Reading a nanobody interface on a DeoR-like protein, one design at a time

Our target is a DeoR-like protein from Bacteroidota with a helix-turn-helix domain, a fold best known for gripping DNA. The binder is a nanobody, a single antibody domain of 114 residues. Every structure here is a model, and every verdict comes from computed interface predictions; nobody has measured an affinity. Residues are counted sequentially along each chain shown, not by an antibody numbering scheme.

Target sequence: MLKGERQALILSKLQEDKKVLSSDLSMQLNVSEDTIRRDLKELASEGKLLKVHGGAIITSQNLYAYKENEIYDHDKKL

Starting design: QVQLVESGGGLVQAEGSLRLSCLVSGDGVRLLLVGWYRQAPGKQREFVARIWVNGSTEYADSVRGRFTISKDNSKKTLYLQMGSLQPEDTAVYYCRLTFRGTYWGQGTQVTVSS

Co-folded model of the target and the binder:
Amino acid sequence: MLKGERQALILSKLQEDKKVLSSDLSMQLNVSEDTIRRDLKELASEGKLLKVHGGAIITSQNLYAYKENEIYDHDKKL
Amino acid sequence: QVQLVESGGGLVQAEGSLRLSCLVSGDGVRLLLVGWYRQAPGKQREFVARIWVNGSTEYADSVRGRFTISKDNSKKTLYLQMGSLQPEDTAVYYCRLTFRGTYWGQGTQVTVSS
Repeated sequence: MLKGERQALILSKLQEDKKVLSSDLSMQLNVSEDTIRRDLKELASEGKLLKVHGGAIITSQNLYAYKENEIYDHDKKL
Repeated sequence: QVQLVESGGGLVQAEGSLRLSCLVSGDGVRLLLVGWYRQAPGKQREFVARIWVNGSTEYADSVRGRFTISKDNSKKTLYLQMGSLQPEDTAVYYCRLTFRGTYWGQGTQVTVSS
């Protein structure tokens, strides 16, 4: 599985679940947690997610959009 | 390049069963993360079921125990077996693939009459 394909899967889960755990991603994607941590670091440096302990959460685009129906789902609307 | 085509929708009576298919085509495409979503009139699209790369499945609470997602990698086909159908299951059902990007089918209508 190419890095770009793996990172697309990570972002897909994040957009739906609003948060992801490195351990869950490691199991679901059949890769090491170290690989997931490197992916999360790279995606965070690109502004596509926020790293937290043990995983990542969806980025907020502003606080007002956060109140609109669980801010982390606004991209799922279209 | 990548196309998803749903089929198998239709009109079915309550408590009935229906099987949806989604044929995926495209050069080099693989069924990495696949799923079904649905949208009833006037409502937001909602998650129904998905299969992860490791083969594990997830279901929305509203369909757990009634619906079964499966795939056939050699046929590039995703399935949704729907049992014990209720009028609340009436919606357009969409298949989704995340491979190198996210792709959607055009949807198939499922209508459950009381």

How does the starting design sit? Its three loops cover a patch built mostly from the target's helices. In CDR1, R30 forms a salt bridge with the target's E5, while L32 and L33 rest against L9. In CDR2, R50 pairs with the acids E16 and D17, though K13, of like charge, is close by. W52, V53 and N54 cover the stretch M27, Q28, L29. In CDR3, R96 pairs with E16, R100 pairs with E5, and T98 touches A8, L9 and S12. From the framework, Y37 hydrogen-bonds to E16. So the binder brings positive charge to an acidic patch with greasy spots in between. Which parts of that matter? Let us ask, comparing each design with the running best.

1. Q: I'm worried that R30->I and L32->M in CDR1, together with R50->L in CDR2, might wreck binding. Should I be?
A: Yes, binding is predicted to worsen, and the starting design remains the running best. The old R30 pairs with the target's E5, R50 with E16 and D17, and L32 packs against E5 and L9. The model gives no trustworthy pose for the new side chains. Two positive charges facing acids are gone, which probably hurts, but three edits together cannot be told apart.

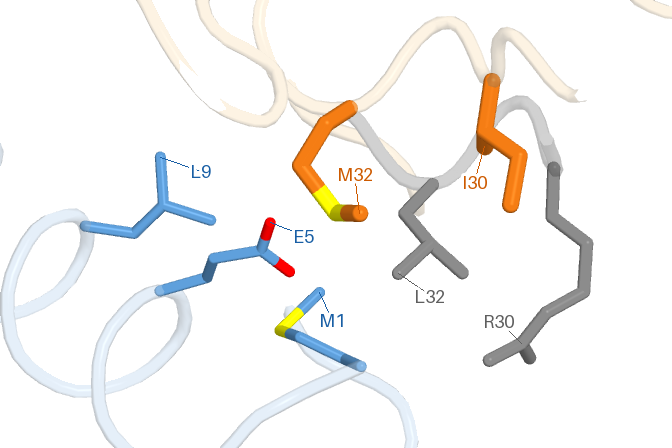
R30->I and L32->M, with target residues M1, E5 and L9. Only one of the repeated predictions is pictured each time, with dashes for its possible hydrogen bonds; the text follows the consensus of the predictions, so the two can differ.

2. Q: Categorise R50->K and W52->Y in CDR2 with R100->M in CDR3: affinity-enhancing, affinity-reducing, or affinity-neutral?
A: Affinity-reducing, by prediction, so the running best stays. K50 keeps a positive charge and Y52 keeps an aromatic ring, but M100 gives up the charge that R100 holds against the target's E5. That loss is a plausible cause, not a proven one: the edits came as a set, and the new pose is too uncertain to read contacts from.

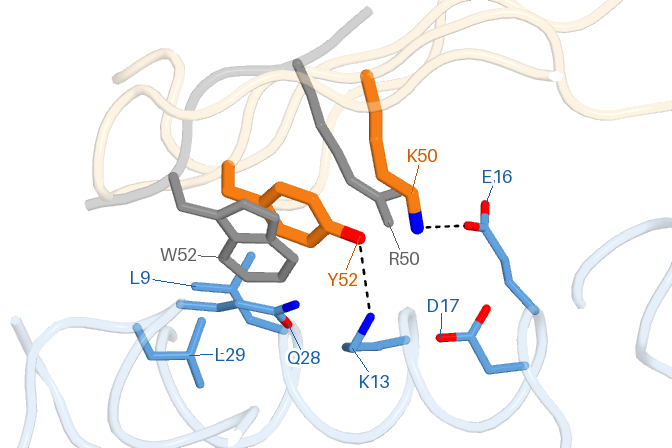
W52->Y and R50->K, with target residues L9, K13, E16, D17, Q28 and L29.

3. Q: Hey, N54->S, in CDR2: good idea or bad idea for binding?
A: Good idea; predicted affinity rises by a wide margin, and S54 joins the running best. N54 hydrogen-bonds to the backbone of the target's M27, and its own backbone bonds to that of Q28. S54 instead uses its side chain to reach the backbone of both M27 and Q28. Elsewhere V53 loses a backbone hydrogen bond with Q28, and T98 loses A8. Perhaps a smaller polar side chain simply suits this spot better.

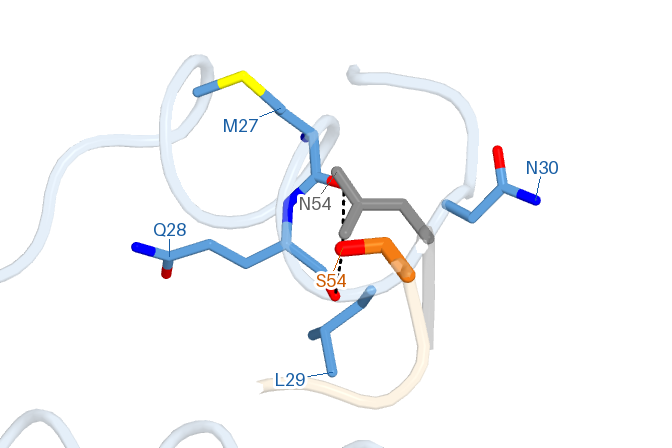
N54->S, with target residues M27, Q28, L29 and N30.

4. Q: How would you characterise the impact of R50->Y, in CDR2, on the bound state?
A: The bound state is predicted to be strongly destabilised, and the edit is dropped. R50 makes salt bridges with the target's E16 and D17. Tyrosine carries no positive charge to replace them, which is the likely reason. Its own contacts are unknown, because the modelled pose is not reliable.

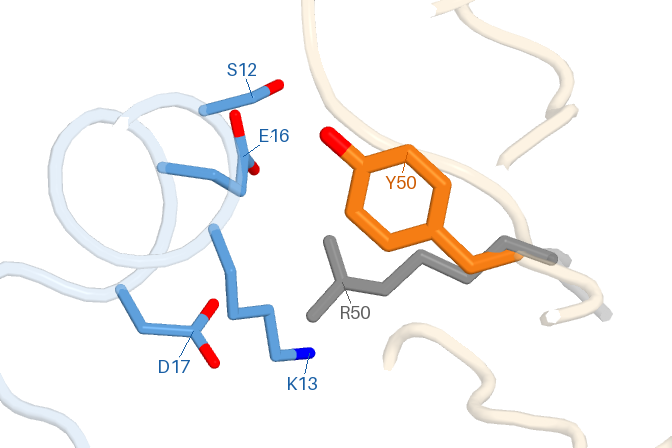
R50->Y, with target residues S12, K13, E16 and D17.

5. Q: Gain, loss or no change from L32->T in CDR1, S54->E in CDR2 and R96->D in CDR3?
A: A large predicted loss; the running best stands. L32 had packed on the target's M1, E5 and L9, S54 had bonded to the backbone of M27 and Q28, and R96 had paired with E16 and hydrogen-bonded to S12. No dependable pose shows what replaces them. D96 would put a negative charge where a positive one faced E16, which probably hurts, but its share of the damage cannot be separated out.

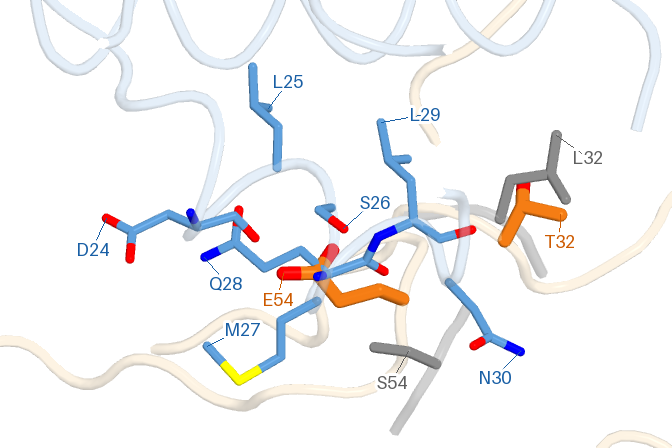
S54->E and L32->T, the variant laid onto the earlier design's pose, with target residues D24 to N30.

6. Q: I'm worried L33->I, in CDR1, might wreck binding. Should I be?
A: Yes, binding is predicted to worsen, and badly, so L33 stays. It packs on the target's L9. Isoleucine is just as greasy and the same size, so a difference in shape is the natural suspect. The contacts cannot confirm it, since the new pose is uncertain.

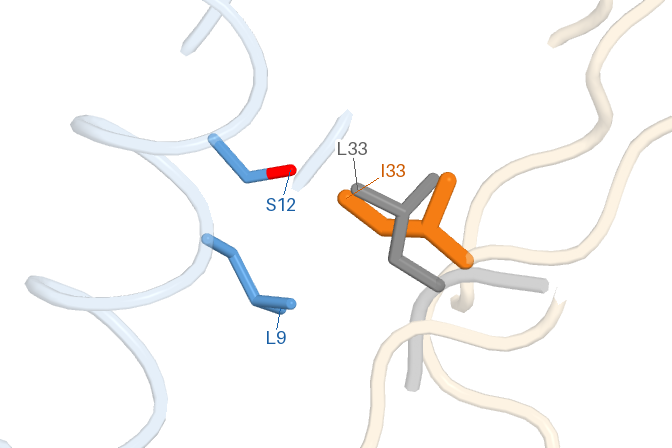
L33->I, with target residues L9 and S12.

7. Q: Categorise F99->G, in CDR3: affinity-enhancing, affinity-reducing, or affinity-neutral?
A: Affinity-enhancing, by prediction, and G99 enters the running best. F99 only grazes the target's E5, so removing its ring probably costs little. G99 has just a slight touch on A8 and L9. Elsewhere V53 picks up M1 while L32 lets go of L9. These small exchanges don't really explain why the design improves.

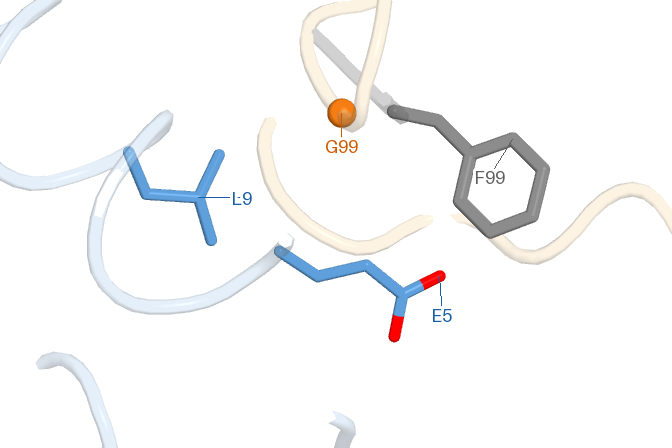
F99->G, with target residues E5 and L9.

8. Q: Hey, R96->L, in CDR3: good idea or bad idea for binding?
A: Bad idea; predicted binding drops sharply, and R96 is kept. It holds a salt bridge with the target's E16 and a hydrogen bond to S12. L96 settles against nothing on the target, and V53 loses M1 as well. A greasy side chain cannot answer E16's charge, which is probably the heart of it.

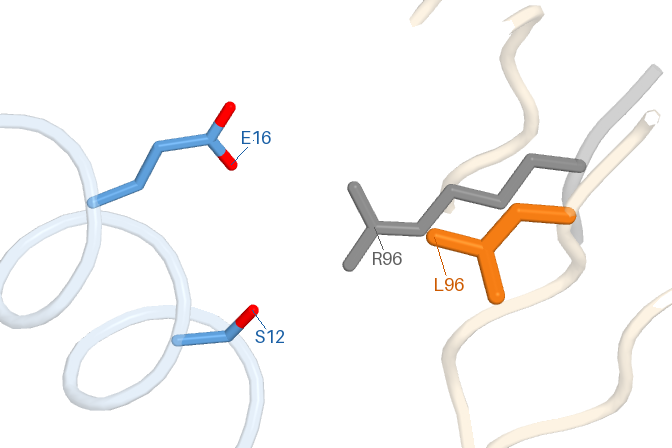
R96->L, with target residues S12 and E16.

9. Q: How would you characterise the impact of S54->N, which restores the starting residue in CDR2, on the bound state?
A: The bound state is predicted to be strongly destabilised, so S54 remains. N54 returns to its old contacts: a side-chain hydrogen bond to the backbone of the target's M27, a backbone-to-backbone bond with Q28, and packing on both. Nearby, S56 loses its packing on Q28. The list of contacts is hardly poorer, so it doesn't explain so large a fall, though the result agrees with design 3.

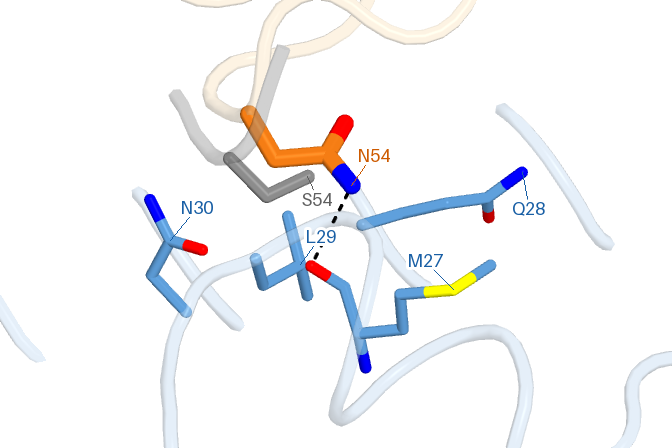
S54->N, with target residues M27, Q28, L29 and N30.

10. Q: Gain, loss or no change from S54->H, in CDR2?
A: A large predicted loss, and the running best is unchanged. S54's hydrogen bonds to the backbone of the target's M27 and Q28 disappear, and H54 leans on N30 instead. W52 gains L9, but V53 loses L29 and R100 loses its packing on E5. The histidine ring is probably too bulky for a place that serine fills neatly.

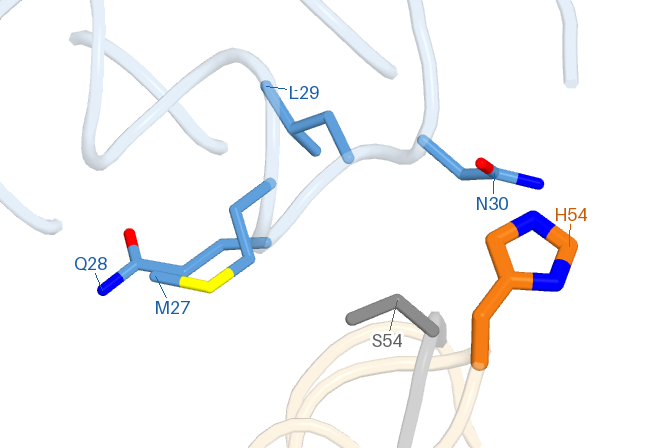
S54->H, with target residues M27, Q28, L29 and N30.

11. Q: I'm worried S56->G, in CDR2, might wreck binding. Should I be?
A: Yes, binding is predicted to worsen by a wide margin, and S56 stays. Its side chain packs on the target's Q28; G56 has no side chain and makes no steady contact. One small contact seems little to lose for so large a drop. Glycine's extra flexibility in the loop may add to the cost.

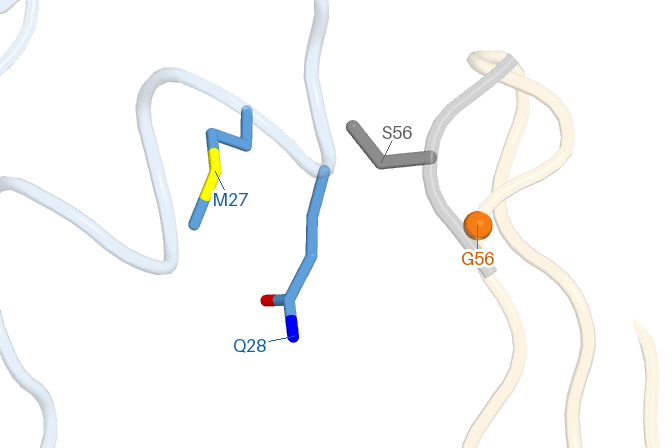
S56->G, with target residues M27 and Q28.

12. Q: Categorise V53->H, in CDR2: affinity-enhancing, affinity-reducing, or affinity-neutral?
A: Affinity-neutral, by prediction, so the edit is not carried forward. V53 packs on the target's M1 and L29, whereas H53 finds no steady partner. S54 also loses its packing on Q28, while W52 gains L9. That new contact may offset part of the loss.

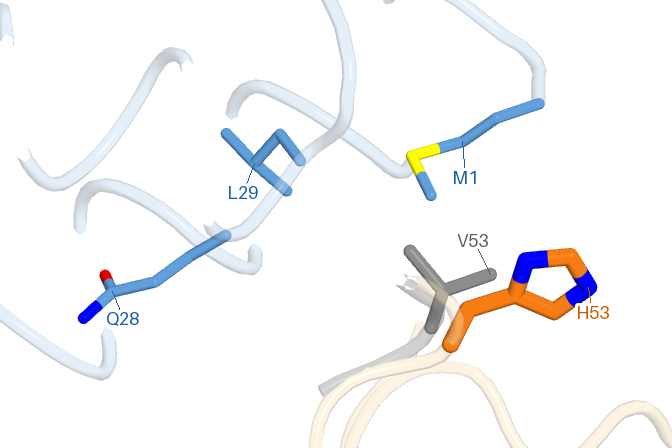
V53->H, with target residues M1, Q28 and L29.

13. Q: Hey, T102->D, in CDR3: good idea or bad idea for binding?
A: Neither, really. Predicted binding holds about steady, and T102 stays in the running best. Neither residue has a steady contact with the target, which probably explains the quiet result. R96 does lose its hydrogen bond to the target's S12, apparently at little cost.

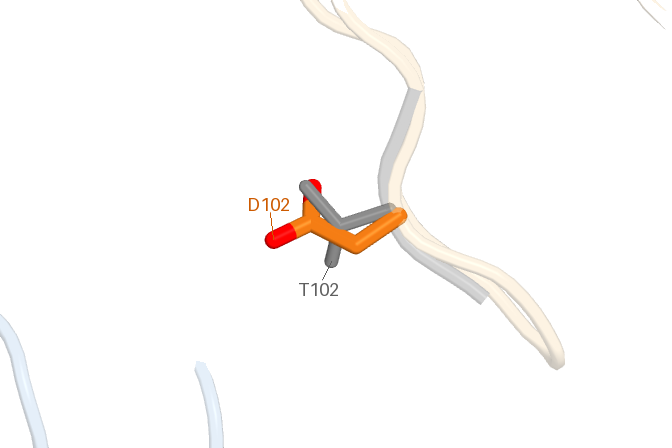
T102->D, with no target residue close enough to be drawn.

14. Q: How would you characterise the impact of L32->M in CDR1, with R96->N and T98->V in CDR3, on the bound state?
A: The bound state is predicted to be strongly destabilised, and none of the edits is kept. M32 shifts from the target's E5 to M1 and L9, and V98 keeps L9 and adds S12. N96, however, holds nothing, where R96 had paired with E16. R50 loses its salt bridge with E16 too. The missing charge at 96 is the likeliest culprit, given design 8, but the trio was tested together.

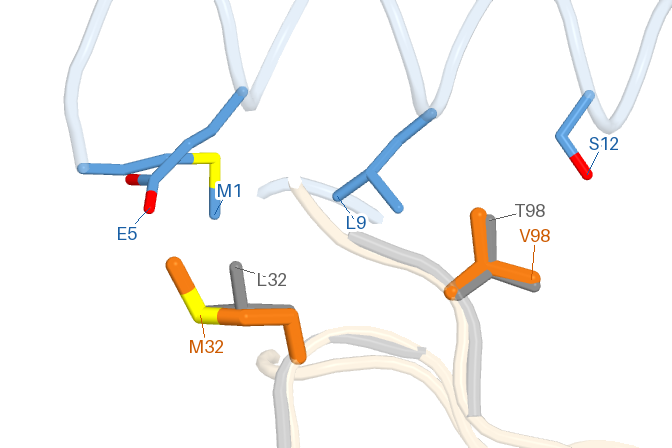
L32->M and T98->V, with target residues M1, E5, L9 and S12.

15. Q: Gain, loss or no change from S54->N in CDR2 with G99->F and G101->L in CDR3?
A: A large predicted loss; the running best holds. The whole pose shifts. F99 now packs on the target's E5 and T98 gains A8, but V53 loses M1, S56 loses Q28, and E58 loses a salt bridge with K13. L101, like G101, touches nothing steadily. S54->N alone was already far worse in design 9, so it may account for much of this.

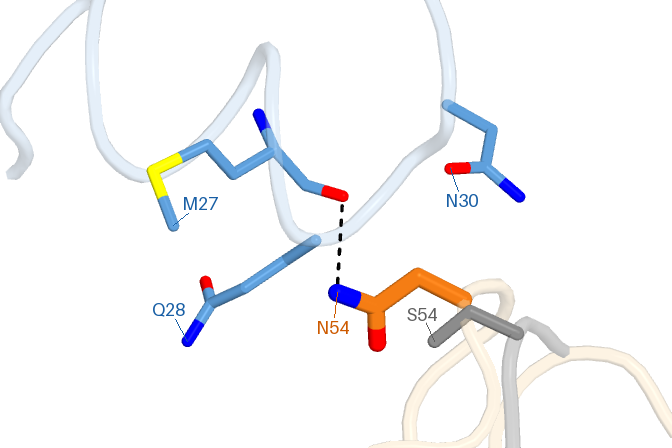
S54->N, the old binder laid onto the new pose, with target residues M27, Q28 and N30.

16. Q: I'm worried V34->L in CDR1, with T98->N and G99->Y in CDR3, might wreck binding. Should I be?
A: No, it should enhance it, by prediction, and all three edits join the running best. T98 packs on the target's L9; N98 trades that for a hydrogen bond to S12, a sensible match of polar with polar. Y99 only brushes E5, and position 34 has no steady contact before or after. L32 regains L9, while R96 gives up its bond to S12. The credit belongs to the set.

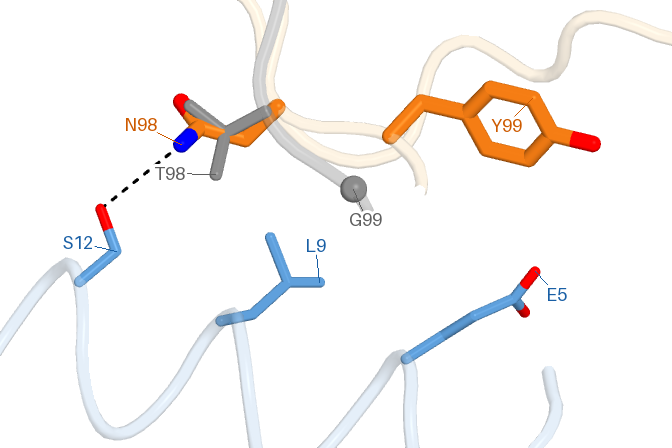
T98->N and G99->Y, with target residues E5, L9 and S12.

17. Q: Categorise L32->F, in CDR1: affinity-enhancing, affinity-reducing, or affinity-neutral?
A: Affinity-neutral, by prediction, so L32 stays. It packs on the target's E5 and L9; F32 keeps both and adds M1. One greasy side chain replaces another, which probably explains why so little changes.

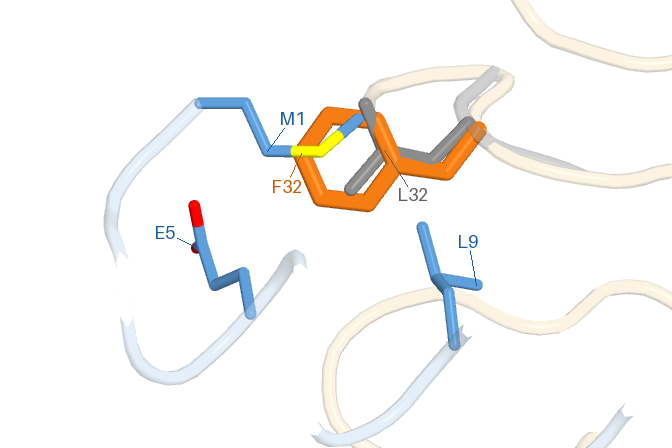
L32->F, with target residues M1, E5 and L9.

The overall best is therefore the design that emerged from design 16. It differs from the start by V34->L, N54->S, T98->N and F99->Y, and is predicted to be far better.

Final design: QVQLVESGGGLVQAEGSLRLSCLVSGDGVRLLLLGWYRQAPGKQREFVARIWVSGSTEYADSVRGRFTISKDNSKKTLYLQMGSLQPEDTAVYYCRLNYRGTYWGQGTQVTVSS

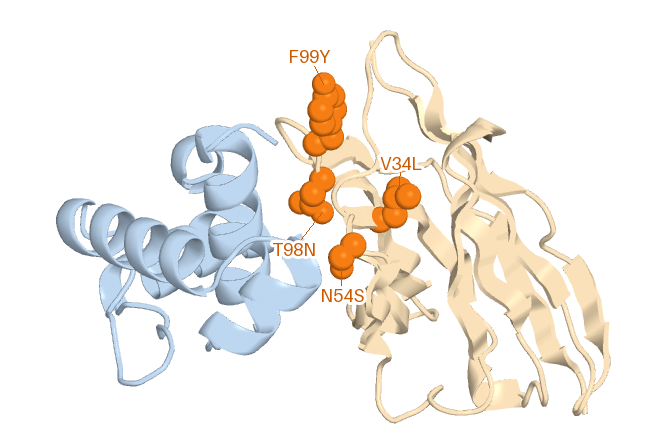
The whole final complex, target pale blue and binder pale orange, with the side chains that differ from the start as orange spheres.

So what does this target want from a binder? The predictions favor positive charge facing its acids. R96 opposite E16 and R50 opposite E16 and D17 are the best supported, since losing either charge in a single edit is far worse. R30 and R100, both paired with E5, look worth keeping, but they were only changed in groups.

Near M27 and Q28, the predictions favor small polar side chains: serine at 54, where asparagine and histidine each do far worse, and serine at 56, where glycine does. Against L9, keep leucine at 33, because even isoleucine is costly there. Position 32 accepts leucine or phenylalanine; methionine and threonine appear only within losing groups.

Other places are more forgiving. V53 can become histidine and T102 aspartate with little predicted change. At 99, glycine beats phenylalanine, and tyrosine works as part of a winning set. Asparagine at 98 comes from that same set, so its own value is unproven. Above all, avoid giving up the arginines that face E16, and avoid bulk at 54.